Student: What surface does this minibinder cover on its target, a calcineurin-like phosphoesterase domain-containing protein from Bdelloidea?

Target sequence: MVNRFHSPSNGNSLFWYSFDIGLVHIVYYSTEHDFRRLSSQYKWLEQDLRSIDRIRIPWILVTAHRPMYSSLIGIHLIQIMLQLNIEPLLYKYHVDLNLHGHTHSYGRTCPMYQHKCIDDGITQVLIGMVGMI

Starting binder: QNRYTPEEADDPSLSKRVRSILKKIRKVMKKKGISDYNVYIEPMKNGIQALFVEADGDYWMYLVDKNGKLKGGDDVFDIYMEYLRELNQ

Co-folded model of the target and the binder:
């Protein structure tokens, strides 16, 4: 299994980009840069998600450094900002999984939207892999 | 506890600093005509705290310095994002 990928020149190749592997569309976005609704990152992310042919590529996996939901230590502002700006976008385009590499432990939620488990929500996955950014 | 309601501005179990912050936000939100909101308070550095005020899908960000002086405006988000980048992520 080769970790090499030839990302299309969509987005900012250093901080946000996407590519396909088999039946999965994988998106990286930056929680350390402006992701608000009027930002260039947000506009790129919406265009990328809108462009996916779900018949050919049925699965969407979105990846970022900082978590949208975390049970470890209280509520943080970044989590709330992600929930207000990014979560509605992922929900609109039916993203299947949202992964984060921030914590030391594995965790998986129910399908989530706005702090509730719902059938068509987004499953949040925390992957505790040291050195993953 | 880092999430607060408007009513908690008068809660004597909370610190004087938190109550003072919540009272300042209550004045700001009253001028906007908004009575139902959440305030989130997060420490940054040098006694500065970041505030996130959320109501019905809208939000506002503020900083409050160690002396309790409230700063709003367009650059608050940029200051907070710079702080996050400095944390060595």
């Amino acid at each position: 299994m080769v970790n090499r990928f030839h990302s299309p020149s969509n987005g900012n190749s250093l901080f946000w980009y996407s590519f396909d592997i088999g039946l999965v569309h994988i998106v990286y976005y930056s929680t350390e840069h402006d992701f608000r609704r009027l930002s260039s990152q947000y506009k790129w992310l919406e265009q990328d998600l809108r462009s996916i042919d779900r018949i050919r590529i049925p699965w969407i996996l979105v990846t970022a450094h900082r978590p949208m939901y975390s049970s470890l230590i209280g509520i943080h502002l970044i989590q709330i900002m992600l929930q207000l700006n990014i979560e509605p976008l992922l929900y609109k385009y039916h993203v299947d999984l949202n992964l984060h590499g921030h914590t030391h432990s594995y965790g998986r939620t129910c399908p989530m939207y706005q702090h509730k488990c719902i059938d068509d929500g987004i499953t949040q996955v925390l992957i505790g892999m040291v050195g993953m950014i | 506890q880092n999430r607060y309601t408007p009513e908690e501005a008068d809660d004597p179990s909370l610190s004087k600093r938190v109550r003072s912050i919540l009272k300042k936000i209550r004045k700001v939100m009253k001028k906007k005509g908004i009575s139902d909101y959440n305030v989130y308070i997060e420490p940054m550095k040098n006694g500065i705290q970041a505030l996130f005020v959320e109501a019905d899908g809208d939000y506002w960000m503020y900083l409050v310095d160690k002396n309790g002086k409230l700063k709003g405006g367009d650059d608050v988000f940029d200051i907070y994002m710079e702080y996050l980048r400095e944390l060595n992520q």

Tutor: It covers a hydrophobic helical patch, the target's Leu77, Ile78, Ile80, Met81 and Leu84, and polar loops bearing Glu32, His33, Asp34, Arg36, His65 and Arg66. All structures and binding outcomes here are computed predictions, not measurements. Each trial edits the reference, the best binder so far.

Student: Following E42S, F52I and M61I, how does the binder compare with the start?

Tutor: It is predicted to bind far worse. In the reference, Glu42 hydrogen-bonds to the backbone of target Leu77, Phe52 spans the hydrophobic patch, and Met61 touches target Met81. The variant has no reliable pose, so its contacts are unknown.

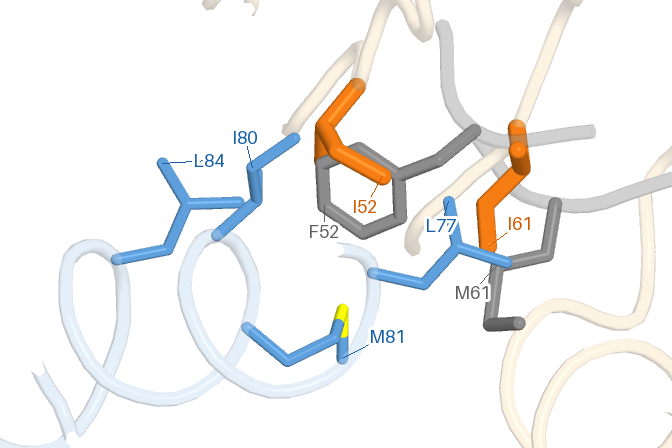
F52I and M61I beside target Leu77, Ile80, Met81 and Leu84, with old side chains gray, new ones orange and target residues blue. Only one of the repeated predictions is pictured each time, with dashes for its possible hydrogen bonds; the discussion ignores those that don't recur across predictions.

Student: Do E42D, M61F and R85P push affinity up or down?

Tutor: Far down, by prediction, with no dependable pose. Binder Glu42 and Arg85 both hydrogen-bond to target backbone. Aspartate may fall short, while proline lacks arginine's donors and may distort the binder's third helix.

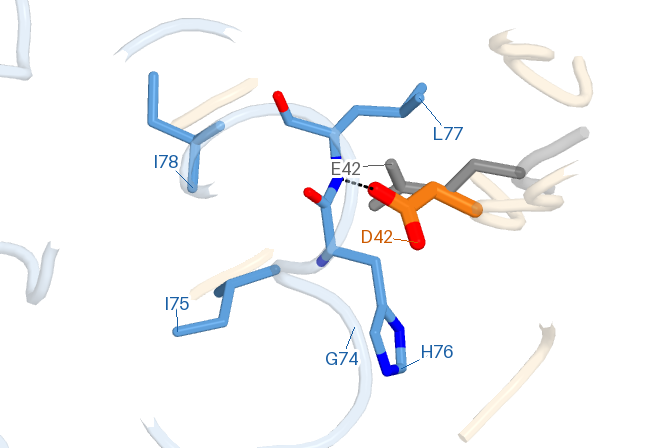
E42D beside target Ile75, His76 and Leu77.

Student: Are N2M, A50S and M81R likely to harm binding?

Tutor: Yes, severe harm is predicted. Binder Asn2 bonds to the backbone of target Ile75, Ala50 grazes target Leu77, and binder Met81 rests against target Glu32 and His33. The edits may disturb these contacts, though the new arrangement is uncertain.

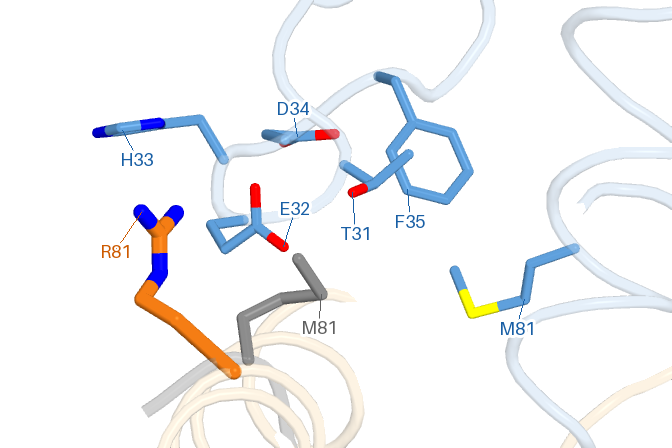
M81R beside target Glu32, His33 and Asp34.

Student: Do E42F, Y80W and Q89Y leave binding intact?

Tutor: No, they impair predicted binding, and the pose is unclear. Phenylalanine cannot make Glu42's hydrogen bond. Larger rings may also fit poorly where Tyr80 meets target Leu77 and Met81, and Gln89 meets target Glu32 and His65.

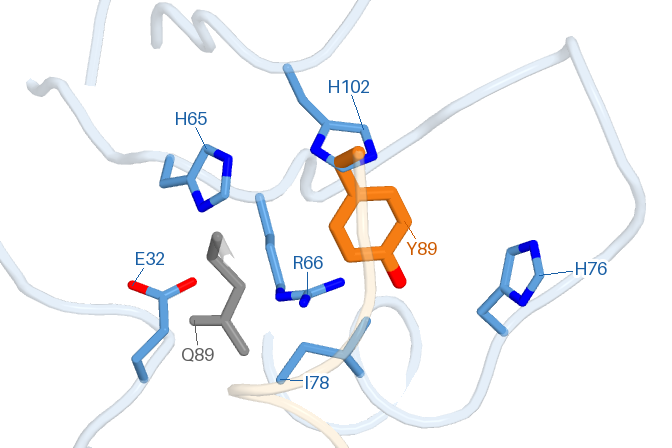
Q89Y overlaid on the reference pose, near target Glu32 and His65.

Student: How does the binder compare after N2T, M81R and Q89H?

Tutor: It is modelled to bind worse than the reference. All three original residues touch target loops, and their replacements cannot be placed reliably. M81R appears in another loss, but again with other edits.

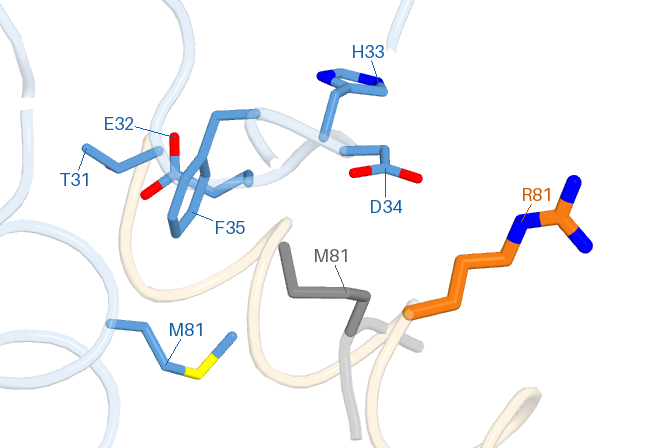
M81R overlaid on the reference pose, near target Glu32 and His33.

Student: Which way do E42V, L51K and Q89M move affinity?

Tutor: Sharply down, in the prediction. Valine cannot supply Glu42's hydrogen bond, and lysine adds charge where binder Leu51 brushes target Leu77. Without a trustworthy pose, either is only a possible cause.

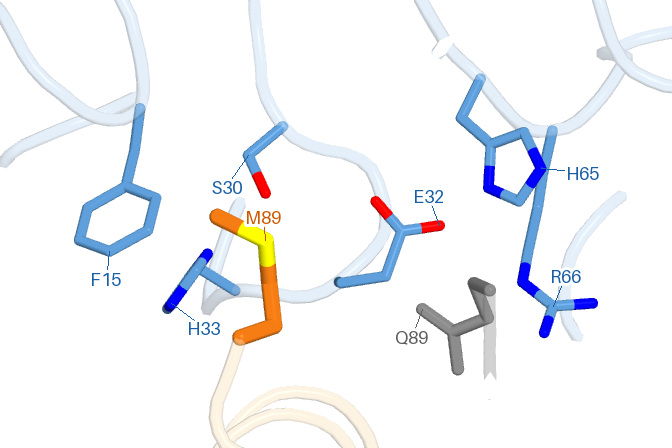
Q89M overlaid on the reference pose, near target Glu32, His65 and Arg66.

Student: Would Y40N, M61E and L84K be harmful?

Tutor: Yes, they are expected to weaken binding. Binder Tyr40 touches target Ile75 and Ile80, Met61 touches target Met81, and binder Leu84 meets target Arg66 and Ile78. Polar replacements probably suit these mostly greasy neighbours poorly, though their placement is unresolved.

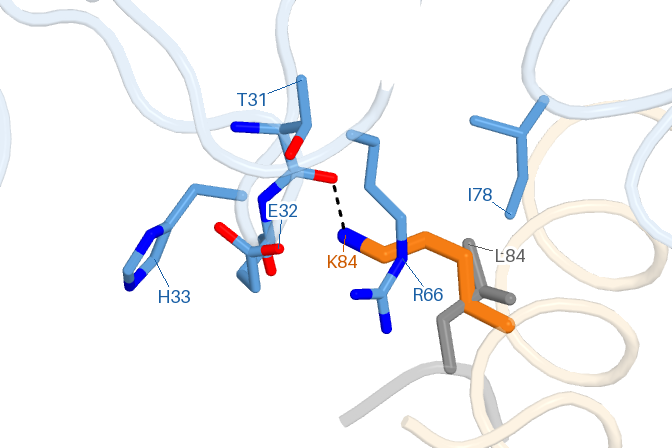
L84K beside target Glu32, Arg66 and Ile78.

Student: Does binding hold up under E42Y, F77Q and Q89I?

Tutor: No, computed binding suffers greatly, and no clear pose emerges. Binder Phe77 lies against target Asp34, Arg36 and Met81. Losing its ring may matter, as may replacing Glu42 and Gln89.

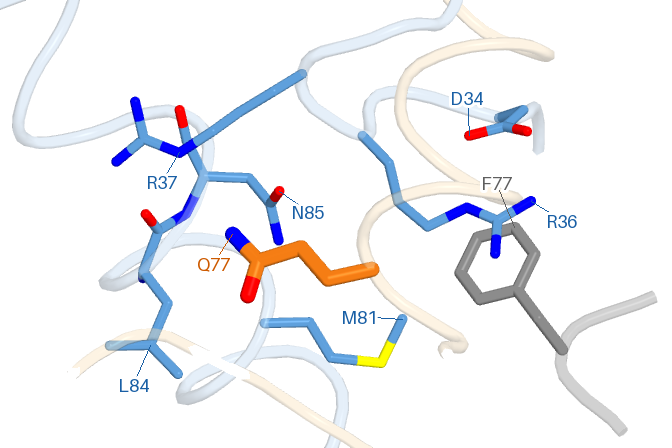
F77Q overlaid on the reference pose, near target Asp34, Arg36 and Met81.

Student: Following Q49I, W60Y and M81F, how does the binder compare?

Tutor: It is predicted to bind far better, and all three edits enter the new reference. Binder Met81 touches target Glu32 and His33; Phe81 also reaches target Asp34, Phe35 and Met81, suggesting the ring fills this site more fully. Binder Leu84 and Asn88 gain contact with target Glu32, and Asn88 hydrogen-bonds to target Arg66, while Met61 leaves target Met81 and Phe77 leaves target Asp34. Binder positions 49 and 60 make no lasting target contact before or after, but could contribute through the fold.

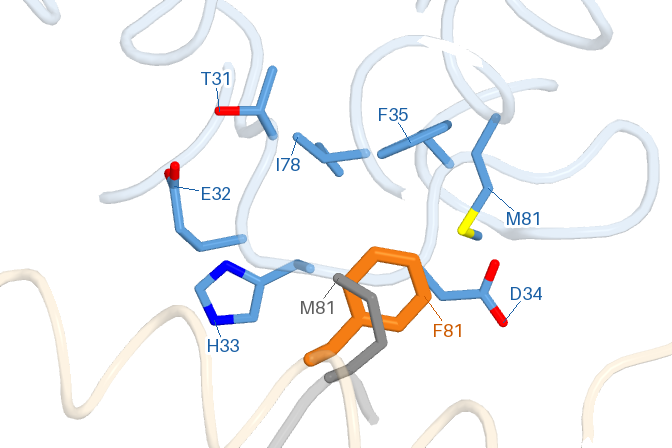
M81F beside target Glu32, His33, Asp34, Phe35 and Met81.

Student: Do F52L, N67K and F81M push affinity up or down?

Tutor: Neither, the prediction suggests, so the reference stays. Binder Leu52 loses target Leu84, binder Met81 loses target Asp34 and Met81, and position 67 stays off the interface. New packing by binder Glu54, Tyr59 and Met61 may compensate. This cautions against crediting Phe81 alone for the preceding gain.

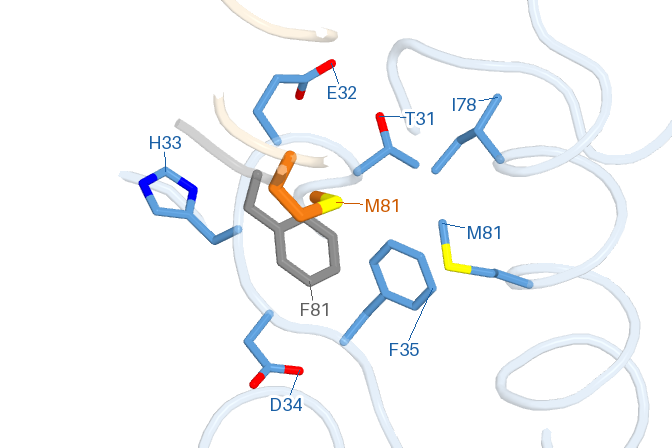
F81M beside target Glu32, His33 and Phe35.

Student: Are F52Y, F81A and N88A likely to be harmful?

Tutor: Yes, a large loss is predicted, with no settled pose. The alanines remove Phe81's ring and Asn88's amide, a residue that hydrogen-bonds to target His65 and Arg66. Tyrosine may also bury a hydroxyl against the hydrophobic patch.

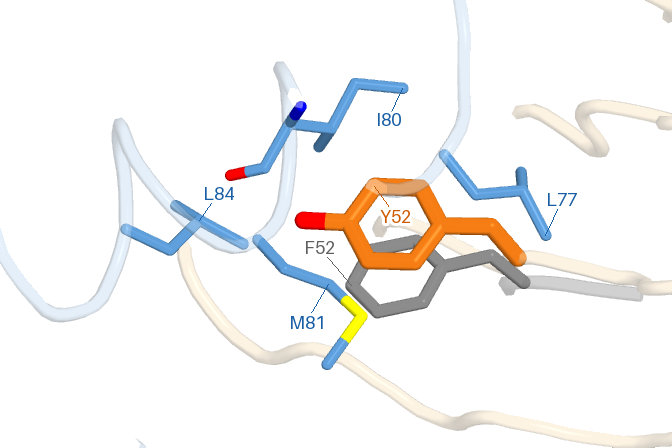
F52Y overlaid on the reference pose, near target Leu77, Ile80 and Leu84.

Student: Do E42R, A50R and F52I leave binding intact?

Tutor: No, they badly impair modelled binding. All three positions adjoin target Leu77, where two long, charged arginines may be hard to accommodate. Their actual contacts remain undetermined.

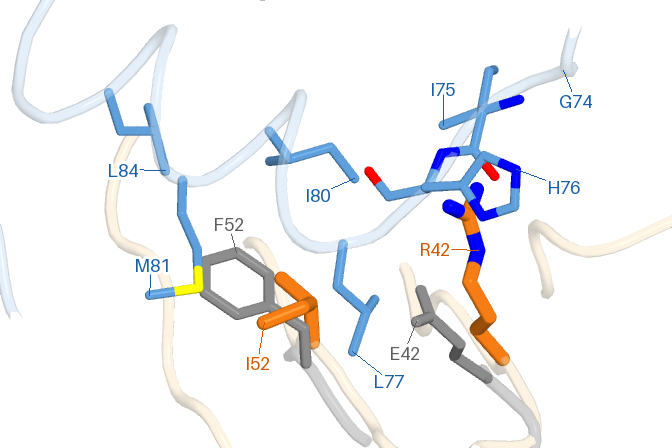
F52I and E42R overlaid on the reference pose, near target Leu77 and Ile80.

Student: How does the binder fare with E42S, F52Y and R85F?

Tutor: It is predicted to bind far worse than the reference, and its position is uncertain. Glu42 and Arg85 bond to the backbone of target Leu77 and Glu32, respectively. Serine is probably too short, and phenylalanine's ring cannot donate that bond.

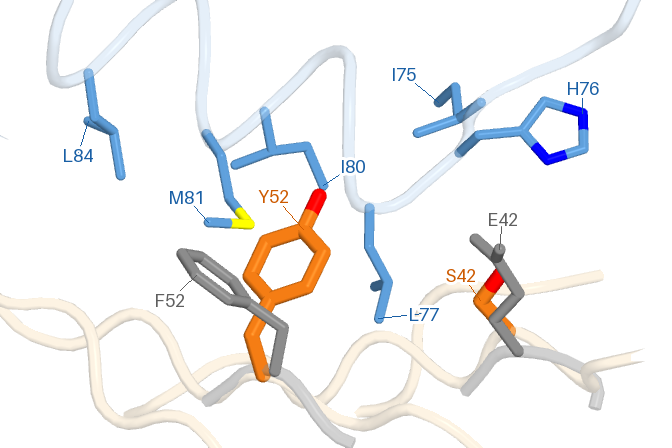
F52Y and E42S overlaid on the reference pose, near target Leu77 and Met81.

Student: Do I49A, F81E and N88L raise or lower affinity?

Tutor: They greatly lower predicted affinity. Glutamate replaces Phe81's ring with negative charge near target Glu32 and Asp34, and leucine lacks Asn88's polar group. Repulsion is plausible, but no firm pose supports it.

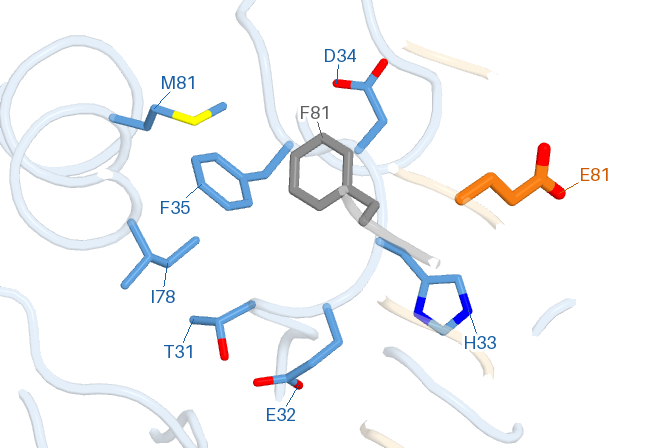
F81E overlaid on the reference pose, near target Glu32 and Asp34.

Student: Should Y40H, F77L and Y80E hurt binding?

Tutor: Yes, heavily, according to the prediction. Tyr40 covers target Leu77 and Ile80, Phe77 covers target Arg36 and Met81, and Tyr80 covers target Leu77 and Met81. Smaller or charged replacements probably pack less well, though they cannot be located confidently.

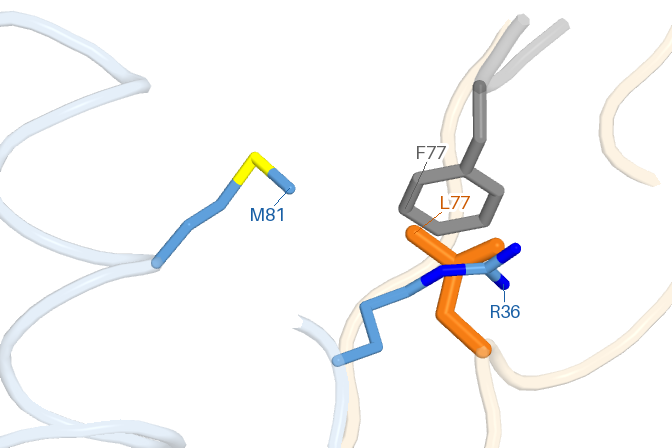
F77L overlaid on the reference pose, near target Arg36 and Met81.

Student: Is binding preserved with D74N, F81L and R85K?

Tutor: No, computed binding falls steeply, leaving no reliable pose. Asparagine lacks the charge for Asp74's salt bridge to target Arg36, leucine offers less surface than Phe81, and lysine may miss Arg85's hydrogen bond. Seemingly conservative edits can be costly together.

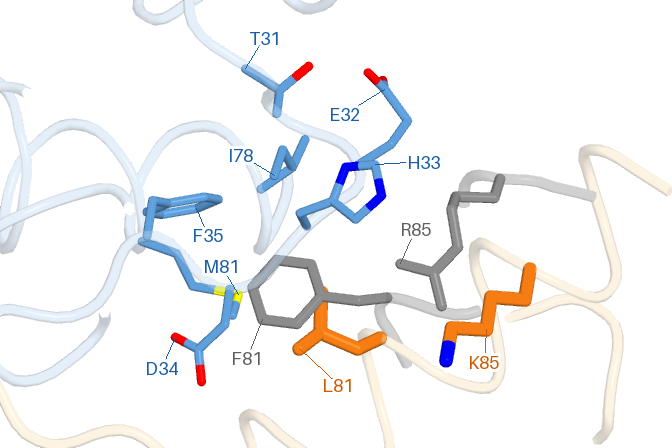
F81L and R85K beside target Glu32, His33 and Phe35.

Student: After E42R, Y80D and N88T, how does the binder compare?

Tutor: It is expected to bind far worse. The edits replace two hydrogen-bonding residues, binder Glu42 and Asn88, and put charge where Tyr80 meets the hydrophobic patch. The resulting contacts are unknown.

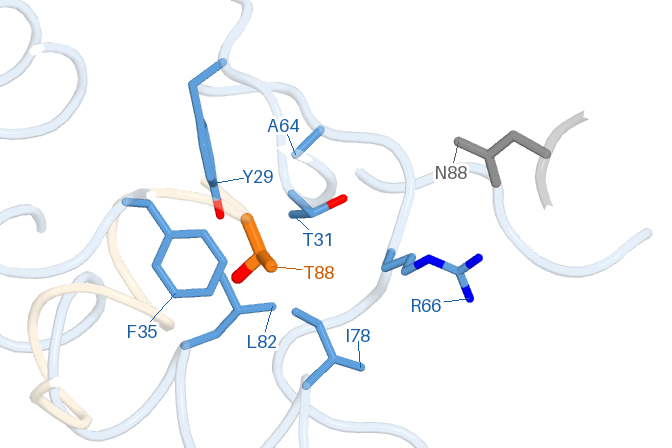
N88T overlaid on the reference pose, near target Thr31, Arg66 and Ile78.

Student: Do Y40W, F52V and E54G push affinity up or down?

Tutor: Up, by prediction, and all three carry into the new reference. Trp40 keeps target Ile80 but loses Leu77, Val52 gives up Phe52's contacts, and position 54 has no steady contact either way. Phe81 also loses target Met81. However, binder Ile49 now reaches target Leu77, and Leu51 reaches target Leu77 and Ile80. The binder's second strand may resettle, covering the patch with different hydrophobic side chains, but no edit can be credited alone.

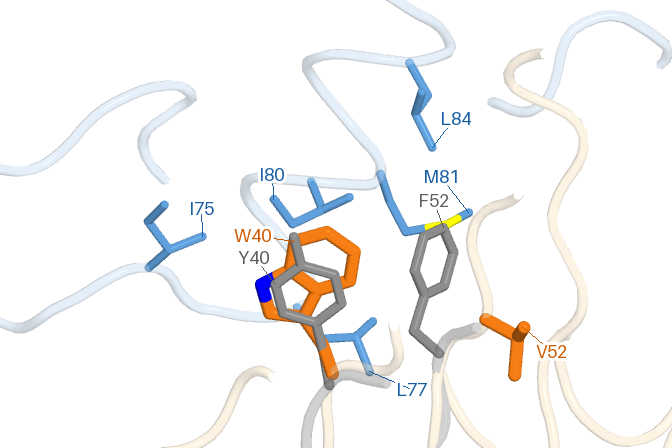
Y40W and F52V beside target Leu77, Ile80, Met81 and Leu84.

Student: Are W40Y, L84K and R85K likely to harm binding?

Tutor: Yes, a large drop is predicted. Tyr40 still touches target Ile80. Lys84 keeps target Ile78 and gains a backbone hydrogen bond with target Arg66, but loses leucine's packing on target Glu32 and Arg66. Lys85 still touches target Glu32 but loses the bond to its backbone and the contact with target His33. Binder Asn88 loses target Glu32 and its bond to Arg66. These losses apparently outweigh new packing by binder Tyr80 and Phe81 on target Ile78.

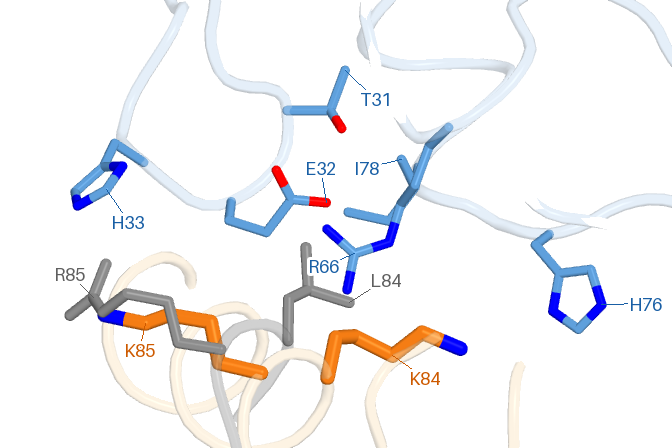
L84K and R85K beside target Glu32, His33, Arg66 and Ile78.

Student: Which design is best overall?

Tutor: The one carrying Y40W, Q49I, F52V, E54G, W60Y and M81F. It has a confidently modelled interface and is predicted to bind far better than the start.

Final binder: QNRYTPEEADDPSLSKRVRSILKKIRKVMKKKGISDYNVWIEPMKNGIIALVVGADGDYYMYLVDKNGKLKGGDDVFDIYFEYLRELNQ

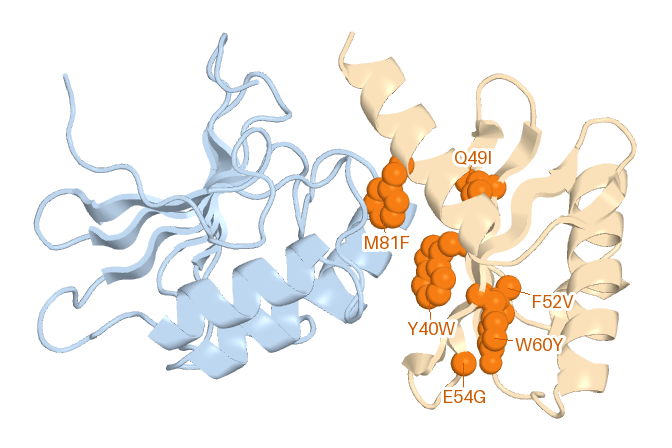
The final complex, with the target pale blue, the binder pale orange and side chains differing from the start as orange spheres.

Student: What does this target want from a binder?

Tutor: The predictions favor hydrophobic cover over the target's helical patch, supplied by binder Trp40, Ile49, Leu51, Val53 and Tyr59 on the strands, and Phe77 and Tyr80 on the third helix. Position 52 need not be aromatic when its neighbours take over. Toward the target's loops, they favor phenylalanine at binder position 81, with methionine tolerated in one combination, and leucine at 84.

Around this core, they favor polar anchors: Asn2 to the backbone of target Ile75, Glu42 to that of target Leu77, Arg85 to that of target Glu32, Tyr59 to target Asn85, Asp74 to target Arg36, and Asn88 to target His65 and Arg66. Because the edits come in groups, these individual preferences are inferences. The predictions argue against putting charge into the hydrophobic contacts, shrinking binder position 81 to alanine, or replacing the polar anchors, even with similar residues.